# Substitutions in a minibinder for an Aliivibrio nuclease

The target is a nuclease from Aliivibrio, or possibly one domain of it.

Target sequence: MIYTIQEKVITYPEQVLKEWQKGNKDWLPIDLTELVDCKSYFNKYFHECYALTHYLDNGWYGTAFYALGNSATSNSLYDAGRVLLSQYICPVKLSLLKGIRTGLTAGEPELFLFKPDGSLLFVKVQKAGKHLSEAELICLSNIKSVLECEVEIVYVMEGSKTYKPKIYDIKVVQFPNPLGV

Starting binder: MKNKLDEAYSFSPEELEELGLSKDENGNLTEESKEKLREGFEKSKKFAKEEGVIFPPKDIEYLFENGDYELAYRLMKYGGVIPLDPDSEFFEDQ

The predicted pose of the binder on its target:
């Protein structure tokens, strides 16, 4: 199976990040404000949250806080995200995806998105100057193969920076029959 | 509910036949079948080295060690990738 993964760029004005670092989160949905107020995680949550609001403004629903693997925190926000997965993903497919992710903790995309028509989208949120790791590529491949849904990579960058988006062609390879005769 | 979810990663009758695997009276893979799957993993590691397939061998071994043979097979099936653009970069750019 061969599929493509689209890279996209979303830019923010530098002042928006500066206000976020001061605690000004007026553009964030109110239910997320209480959970992302931890100072030690400012930059980590900014890019995910900024990307999330972009997709919400473009007809998607979803969350930046969910987990597929067992490394998930007990944070109530992540628990709500797991409920969303269960509500919008076929239980059989979700169980398989979680099962193969047991013991895998790296590479999970930051956004889980859906539409009322049943469309699903997972988005890997990247900072400037980062490329996909092998762990990230494997995770995106698992999601694509099991759920047969769309996957995107989005770079969230300050508006004075430039990055030329790429298109990745990836062949998913099924391994040989274990009996191999 | 758990029985339904167990079917999510169980081998179908068609898969058991194709792979030459069997289950005992309790629905567990036979020891012979477990050994076949481990041998298949070794062949898959050799295949990946020869073909340049990126896959997570340590994570697959974790599943085998926990007795999750069916999930180990699924990860081998869905976890192997080849970038088709030879000039593509998949390494961190720092």
């Amino acid at each position: 199976m061969i599929y493509t993964i689209q890279e996209k760029v979303i830019t923010y004005p530098e002042q928006v990040l500066k206000e976020w670092q001061k605690g000004n989160k007026d553009w964030l949905p109110i239910d997320l404000t209480e959970l992302v107020d931890c100072k030690s995680y400012f930059n980590k949550y900014f890019h995910e949250c900024y990307a999330l609001t972009h997709y919400l403004d473009n007809g998607w629903y979803g969350t930046a806080f969910y987990a597929l693997g067992n490394s998930a925190t007990s944070n109530s926000l992540y628990d709500a995200g797991r409920v969303l997965l269960s509500q919008y993903i076929c239980p059989v497919k979700l169980s398989l995806l979680k099962g193969i992710r047991t013991g895998l903790t790296a590479g999970e995309p930051e956004l889980f998105l859906f539409k009322p028509d049943g469309s699903l989208l997972f988005v890997k949120v990247q900072k400037a100057g980062k490329h996909l790791s092998e762990a990230e590529l494997i995770c995106l491949s698992n999601i694509k193969s099991v759920l047969e849904c769309e996957v995107e990579i989005v770079y969230v960058m300050e508006g004075s920076k430039t990055y030329k988006p790429k298109i990745y062609d990836i062949k998913v390879v099924q391994f040989p029959n274990p009996l191999g005769v | 509910m758990k029985n339904k979810l167990d079917e999510a990663y169980s081998f179908s009758p068609e898969e058991l036949e194709e792979l030459g695997l069997s289950k005992d009276e309790n629905g567990n893979l036979t020891e012979e079948s477990k050994e076949k799957l481990r041998e298949g993993f070794e062949k898959s590691k050799k295949f990946a080295k020869e073909e340049g397939v990126i896959f997570p061998p340590k994570d697959i071994e974790y599943l085998f060690e926990n007795g999750d043979y069916e999930l180990a097979y699924r990860l081998m099936k869905y976890g192997g990738v080849i970038p088709l653009d030879p000039d593509s970069e998949f390494f961190e750019d720092q």

All structures and outcomes here are computed predictions, with no affinity measurements behind them.

## 1. p.Tyr78Met

Binder Tyr78, in helix 5, touches target Ser145 and Val146 and makes a backbone hydrogen bond to Asn142. What does methionine do here?

Prediction: The substitution is helpful, and this mutant becomes the parent. Met78 lies against target Leu96, Ile100, Asn142 and Val146. Its flexible side chain probably fits this largely nonpolar patch better than a rigid ring.

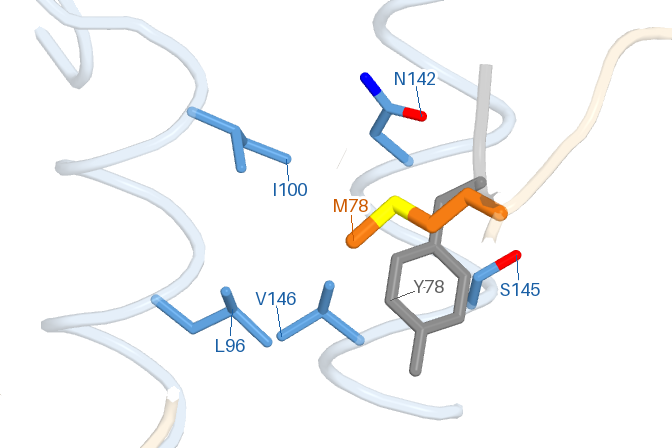
p.Tyr78Met, with the old side chain gray, the new one orange, and target Leu96, Ile100, Asn142, Ser145 and Val146 blue. Only one of the repeated predictions is pictured each time, with dashes for its possible hydrogen bonds; the discussion ignores those that don't recur across predictions.

## 2. p.Ile82Val

In the binder's strand, Ile82 pairs its backbone with target Lys171 and touches Val173. How does the smaller valine fare?

Prediction: It is harmless, and the parent stays. The Val173 contact goes while the backbone hydrogen bond survives, suggesting that the pairing matters more.

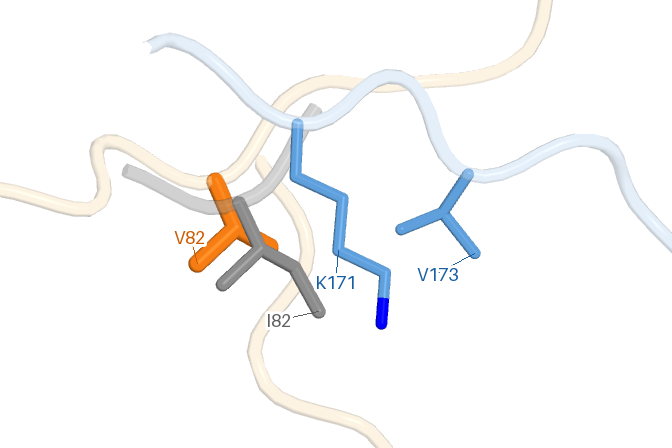
p.Ile82Val beside target Lys171 and Val173.

## 3. p.Phe47Trp

Binder Phe47, in helix 3, rests on target Val173, Phe175 and Pro176. What if its ring grows?

Prediction: Tryptophan is harmless but is not kept. It retains target Val173 and Phe175 and loses Pro176, so either aromatic residue seems adequate.

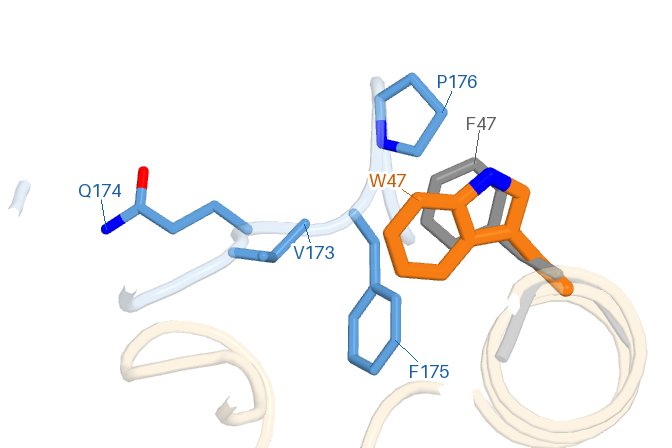
p.Phe47Trp with target Val173 through Pro176.

## 4. p.Gly80Ile

Gly80, in the binder's strand, hydrogen-bonds backbone to backbone with target Val173. What follows from placing isoleucine here?

Prediction: The substitution is very harmful and is dropped. The binder can no longer be placed reliably, perhaps because a side chain crowds the paired backbones.

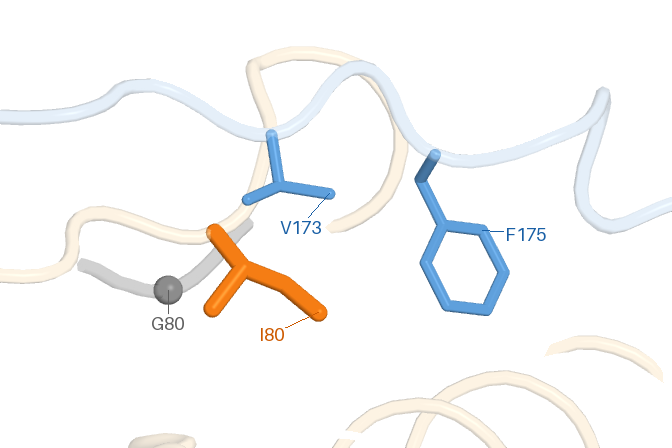
p.Gly80Ile near target Val173 and Phe175.

## 5. p.Gly80Phe

What about phenylalanine in place of the same binder glycine, the backbone partner of target Val173?

Prediction: This is also very harmful, and glycine stays. The binding arrangement is again uncertain, which suggests no more room for a flat ring than for a branched chain.

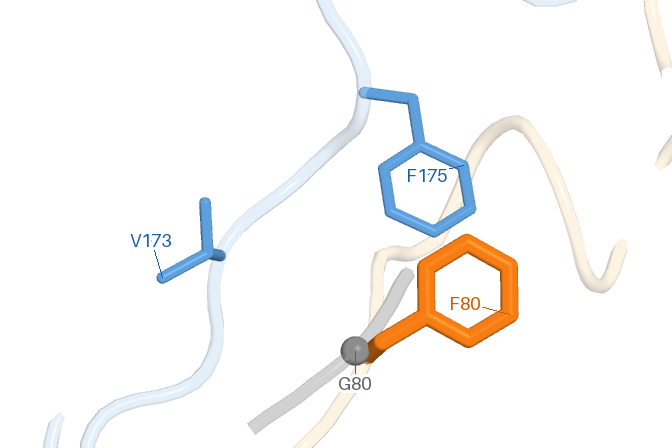
p.Gly80Phe laid onto the parent's pose, with target Val173 and Phe175.

## 6. p.Asp59Thr

Binder Asp59, in helix 4, sits against target Leu104. How does threonine compare?

Prediction: It is strongly harmful and is discarded. Thr59 still touches target Leu104, and binder Phe91 gains contact with target Glu134, so the contacts do not explain the loss. Branching close to the backbone may suit this helix poorly.

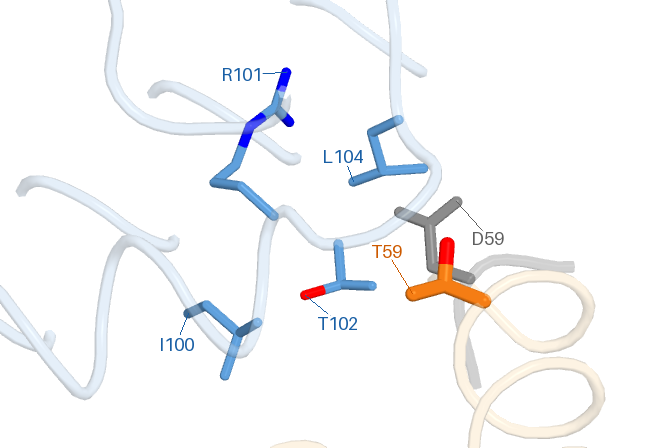
p.Asp59Thr with target Ile100, Arg101, Thr102 and Leu104.

## 7. p.Pro56Ser

Pro56, in a binder loop, leans on target Ile138. What happens with serine?

Prediction: The change is helpful and joins the parent. Ser56 only grazes target Ile138, so added contact is not the explanation. Removing proline's backbone constraint may let the loop settle more comfortably.

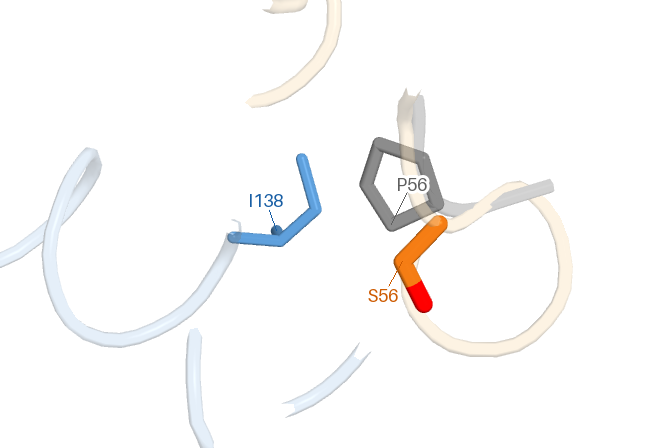
p.Pro56Ser next to target Ile138.

## 8. p.Phe55Asn/p.Leu84His

In the binder's loops, Phe55 touches target Phe175, while Leu84 contacts target Asp169 and Lys171 and pairs with the Asp169 backbone. What if both become polar?

Prediction: The pair is very harmful and is rejected. Asn55 has no lasting target contact, and His84 keeps target Asp169 but loses Lys171. The binder shifts, and its Met78 leaves target Ile100. Lost nonpolar packing is a plausible cause, though neither substitution can be blamed alone.

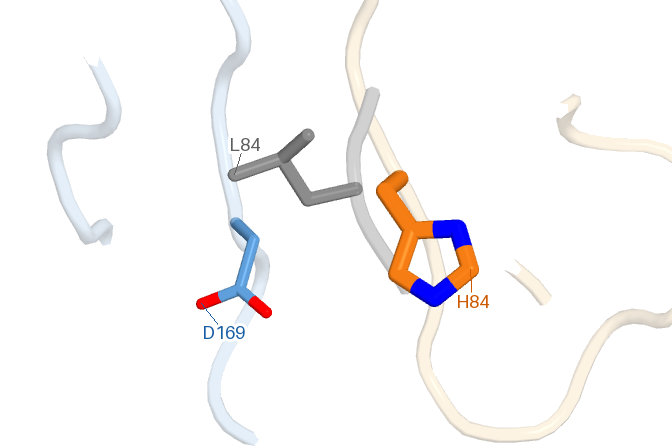
p.Leu84His at target Asp169, with the parent laid onto the new pose.

## 9. p.Asp59Gln/p.Asp85Asn

Binder Asp59 touches target Leu104, and binder Asp85, in a loop, brushes target Tyr168. What comes of exchanging both acids for amides?

Prediction: Together they are helpful, and both are carried forward. Gln59 keeps target Leu104 and hydrogen-bonds to the backbone of Ile100 and Thr102. Asn85 only skims target Ile167 through Asp169, and binder Ile54 loses target Ile138. Glutamine's reach and ability to donate hydrogen bonds may explain the gain, but neither substitution is tested alone.

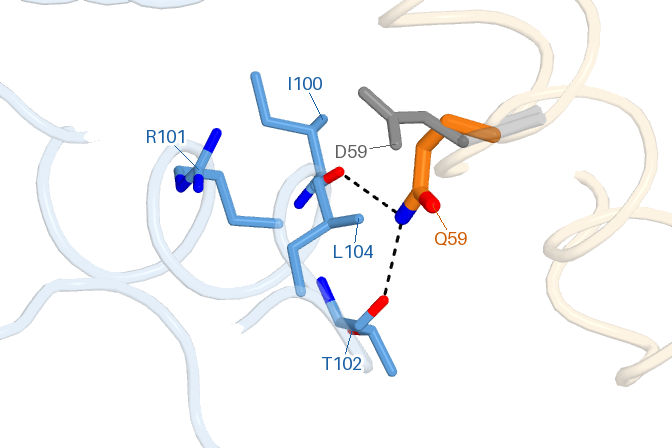
p.Asp59Gln with target Ile100, Arg101, Thr102 and Leu104.

## 10. p.Gly40Ala/p.Met78Asp

Binder Gly40, in helix 3, grazes target Asn177 and Pro178, while binder Met78 meets target Leu96, Ile100, Asn142 and Val146. How do alanine and aspartate fare?

Prediction: The combination is severely harmful, so the parent stands. Ala40 touches target Pro178 and Leu179. Asp78 gives up methionine's contacts and hydrogen-bonds to target Gln174. A short, charged side chain probably cannot cover the nonpolar patch, although this mutant alone cannot separate the substitutions.

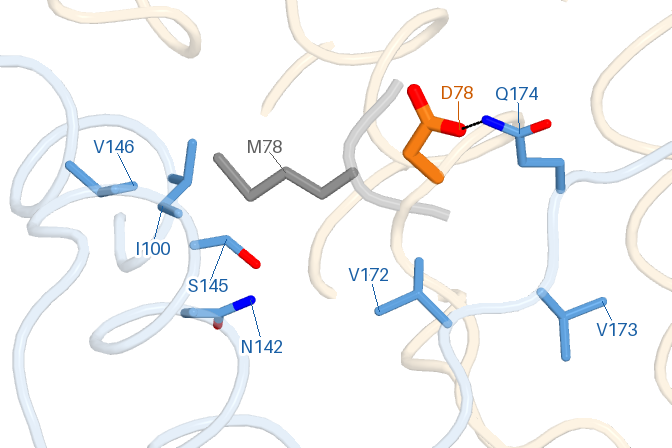
p.Met78Asp among target Ile100, Asn142, Val146 and Gln174.

## 11. p.Val53Trp

Val53, in a binder loop, touches target Val173. What does a much larger side chain do?

Prediction: Tryptophan is harmful and is not adopted. It spans target Val173, Gln174 and Phe175, but binder Phe47 loses target Val173 and Pro176. Despite new contacts elsewhere, the large ring may cost more by displacing its neighbour.

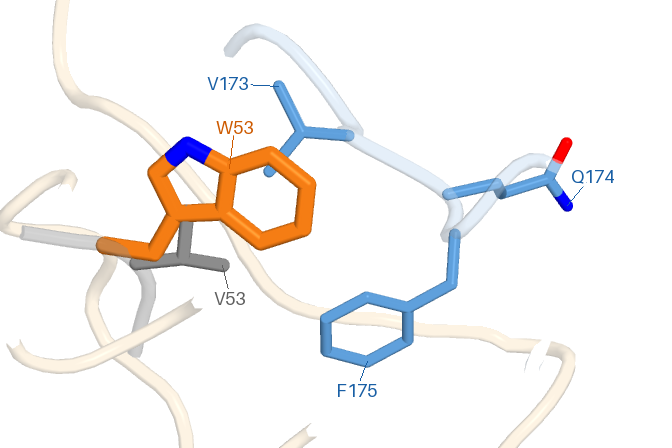
p.Val53Trp against target Val173, Gln174 and Phe175.

## 12. p.Gly40His

Binder Gly40 scarcely reaches target Asn177 and Pro178. What is the effect of histidine?

Prediction: The result is harmless, leaving the parent unchanged. His40 rests on target Pro178 while binder Leu37 loses target Leu179, possibly an even trade.

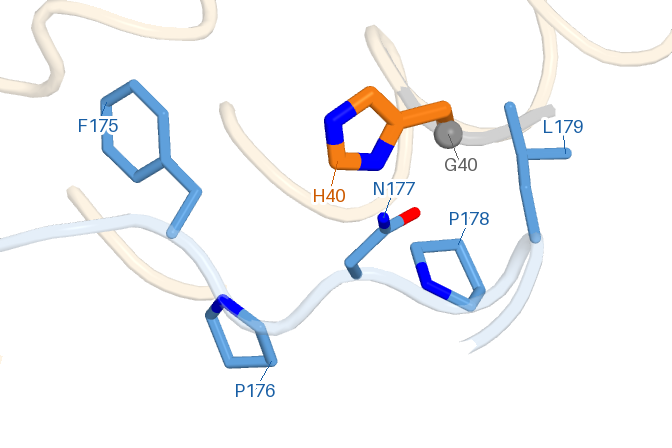
p.Gly40His beside target Phe175 through Leu179.

## 13. p.Tyr73Phe/p.Asp93Gln

In the parent, neither Tyr73 in helix 5 nor Asp93 in the tail contacts the target consistently. What if one loses its hydroxyl and the other its charge?

Prediction: The pair is harmless and is not retained. Phe73 reaches target Leu179, Gln93 stays unengaged, and binder Leu5 loses target Pro91. The new nonpolar contact appears to bring little overall.

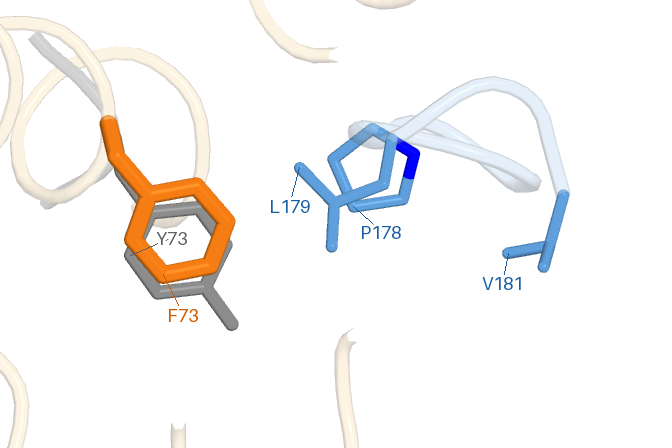
p.Tyr73Phe with target Pro178, Leu179 and Val181.

## 14. p.Glu92Phe

Glu92, in the binder's tail, lightly touches target His131. How does an aromatic ring compare?

Prediction: It is harmless, and the parent remains. Phe92 lies on target Ser133, Glu134 and Leu137, and binder Asp87 forms a salt bridge with target Lys166. Binder Phe90 loses target Leu132, which may offset these gains.

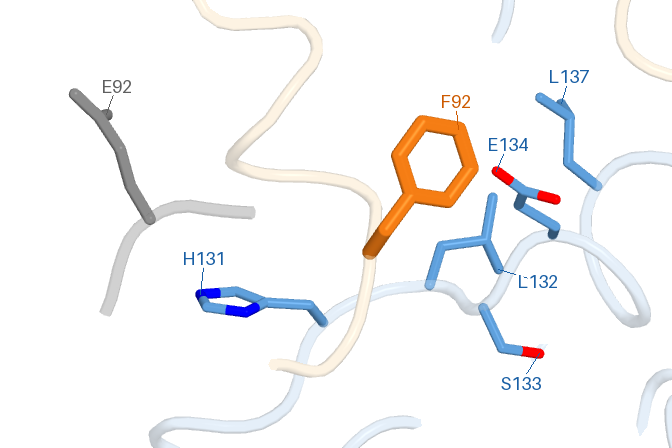
p.Glu92Phe near target His131 through Glu134 and Leu137, with the parent laid onto the new pose.

## 15. p.Gly40Ala

What does alanine alone do at binder Gly40, which just brushes target Asn177 and Pro178?

Prediction: Alanine is harmless, though not kept. It again touches target Pro178 and Leu179. This points to p.Met78Asp as the likely source of harm in mutant 10.

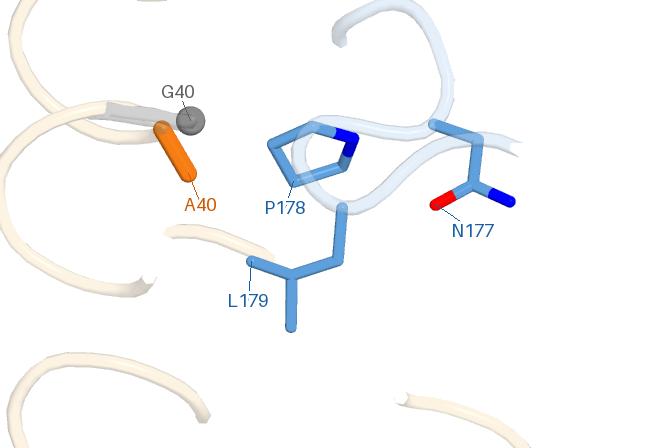
p.Gly40Ala beside target Asn177, Pro178 and Leu179.

## 16. p.Gly80Ile

Binder Gly80 still pairs with the backbone of target Val173. How does isoleucine fare now that the parent carries Ser56, Gln59 and Asn85?

Prediction: Once more it is very harmful and is dropped. No dependable binding arrangement emerges, so the apparent lack of space persists in this parent.

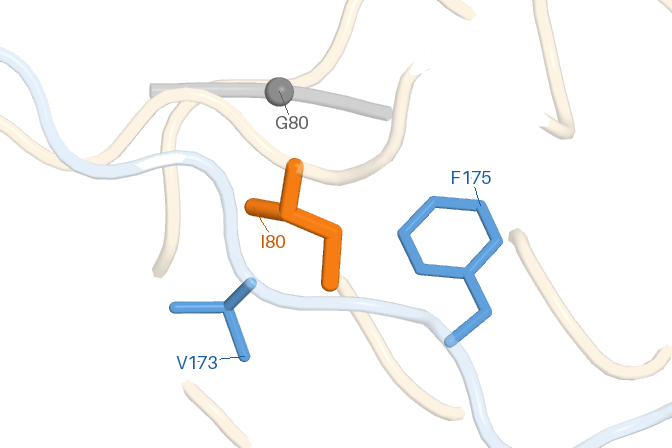
p.Gly80Ile with target Val173 and Phe175.

## 17. p.Gln94Glu

Gln94, at the binder's C-terminus, has no regular contact with the target. What does a negative charge do there?

Prediction: Glutamate is harmless and is not carried forward. It also stays unengaged, which probably explains the tolerance. Elsewhere, binder Tyr9 picks up target Ser95.

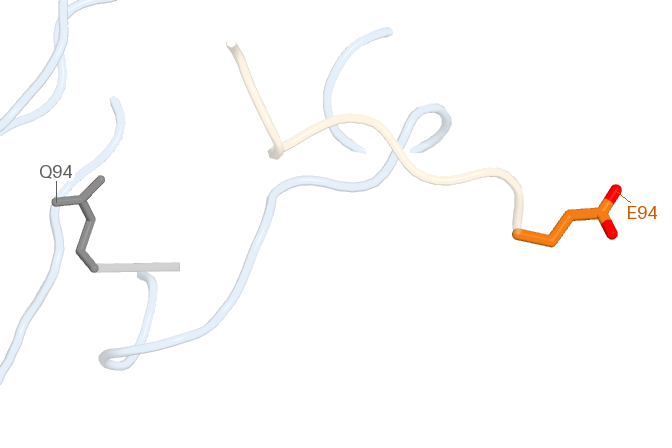
p.Gln94Glu, with the parent laid onto the new pose and no target residue near enough to draw.

## The resulting design

Mutant 9 is the best overall, carrying p.Pro56Ser/p.Asp59Gln/p.Tyr78Met/p.Asp85Asn. Together these substitutions are predicted to be very helpful relative to the start, and the interface is modelled with confidence.

Final binder: MKNKLDEAYSFSPEELEELGLSKDENGNLTEESKEKLREGFEKSKKFAKEEGVIFSPKQIEYLFENGDYELAYRLMKMGGVIPLNPDSEFFEDQ

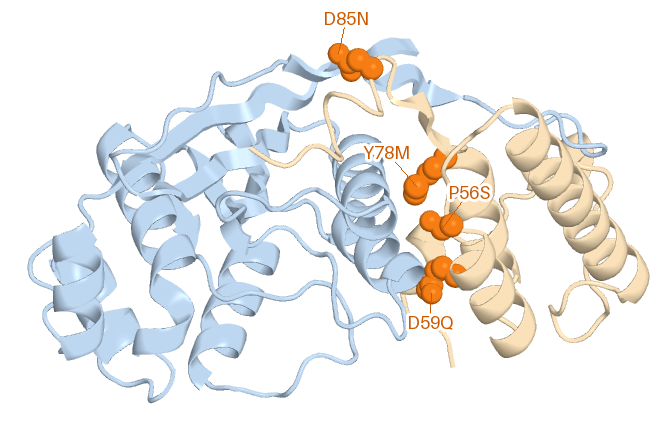
The final complex, with the target pale blue, the binder pale orange and the substituted side chains as orange spheres.

## What does this target want from a binder?

The predictions favor backbone pairing of binder Gly80, Ile82 and Leu84 with target Val173, Lys171 and Asp169, respectively. Position 80 does far better with glycine than with either bulky replacement, while 82 accepts isoleucine or valine.

They also favor nonpolar packing around this strand. Binder Met78 covers target Leu96, Ile100 and Val146. Binder Val53, Phe55 and an aromatic residue at 47 meet the stretch from target Val173 to Pro176. Binder Val81 and Phe90 contact target Leu137 and Ile170, though neither is varied. Among polar residues, the binder does best with Ser56 in the loop and with Gln59, introduced alongside Asn85, reaching the target's backbone.

The predictions argue against bulk at binder positions 80 and 53, aspartate at 78, threonine at 59, and asparagine at 55 combined with histidine at 84. Extra contacts from positions 40, 73 and 92 bring no clear gain in predicted binding.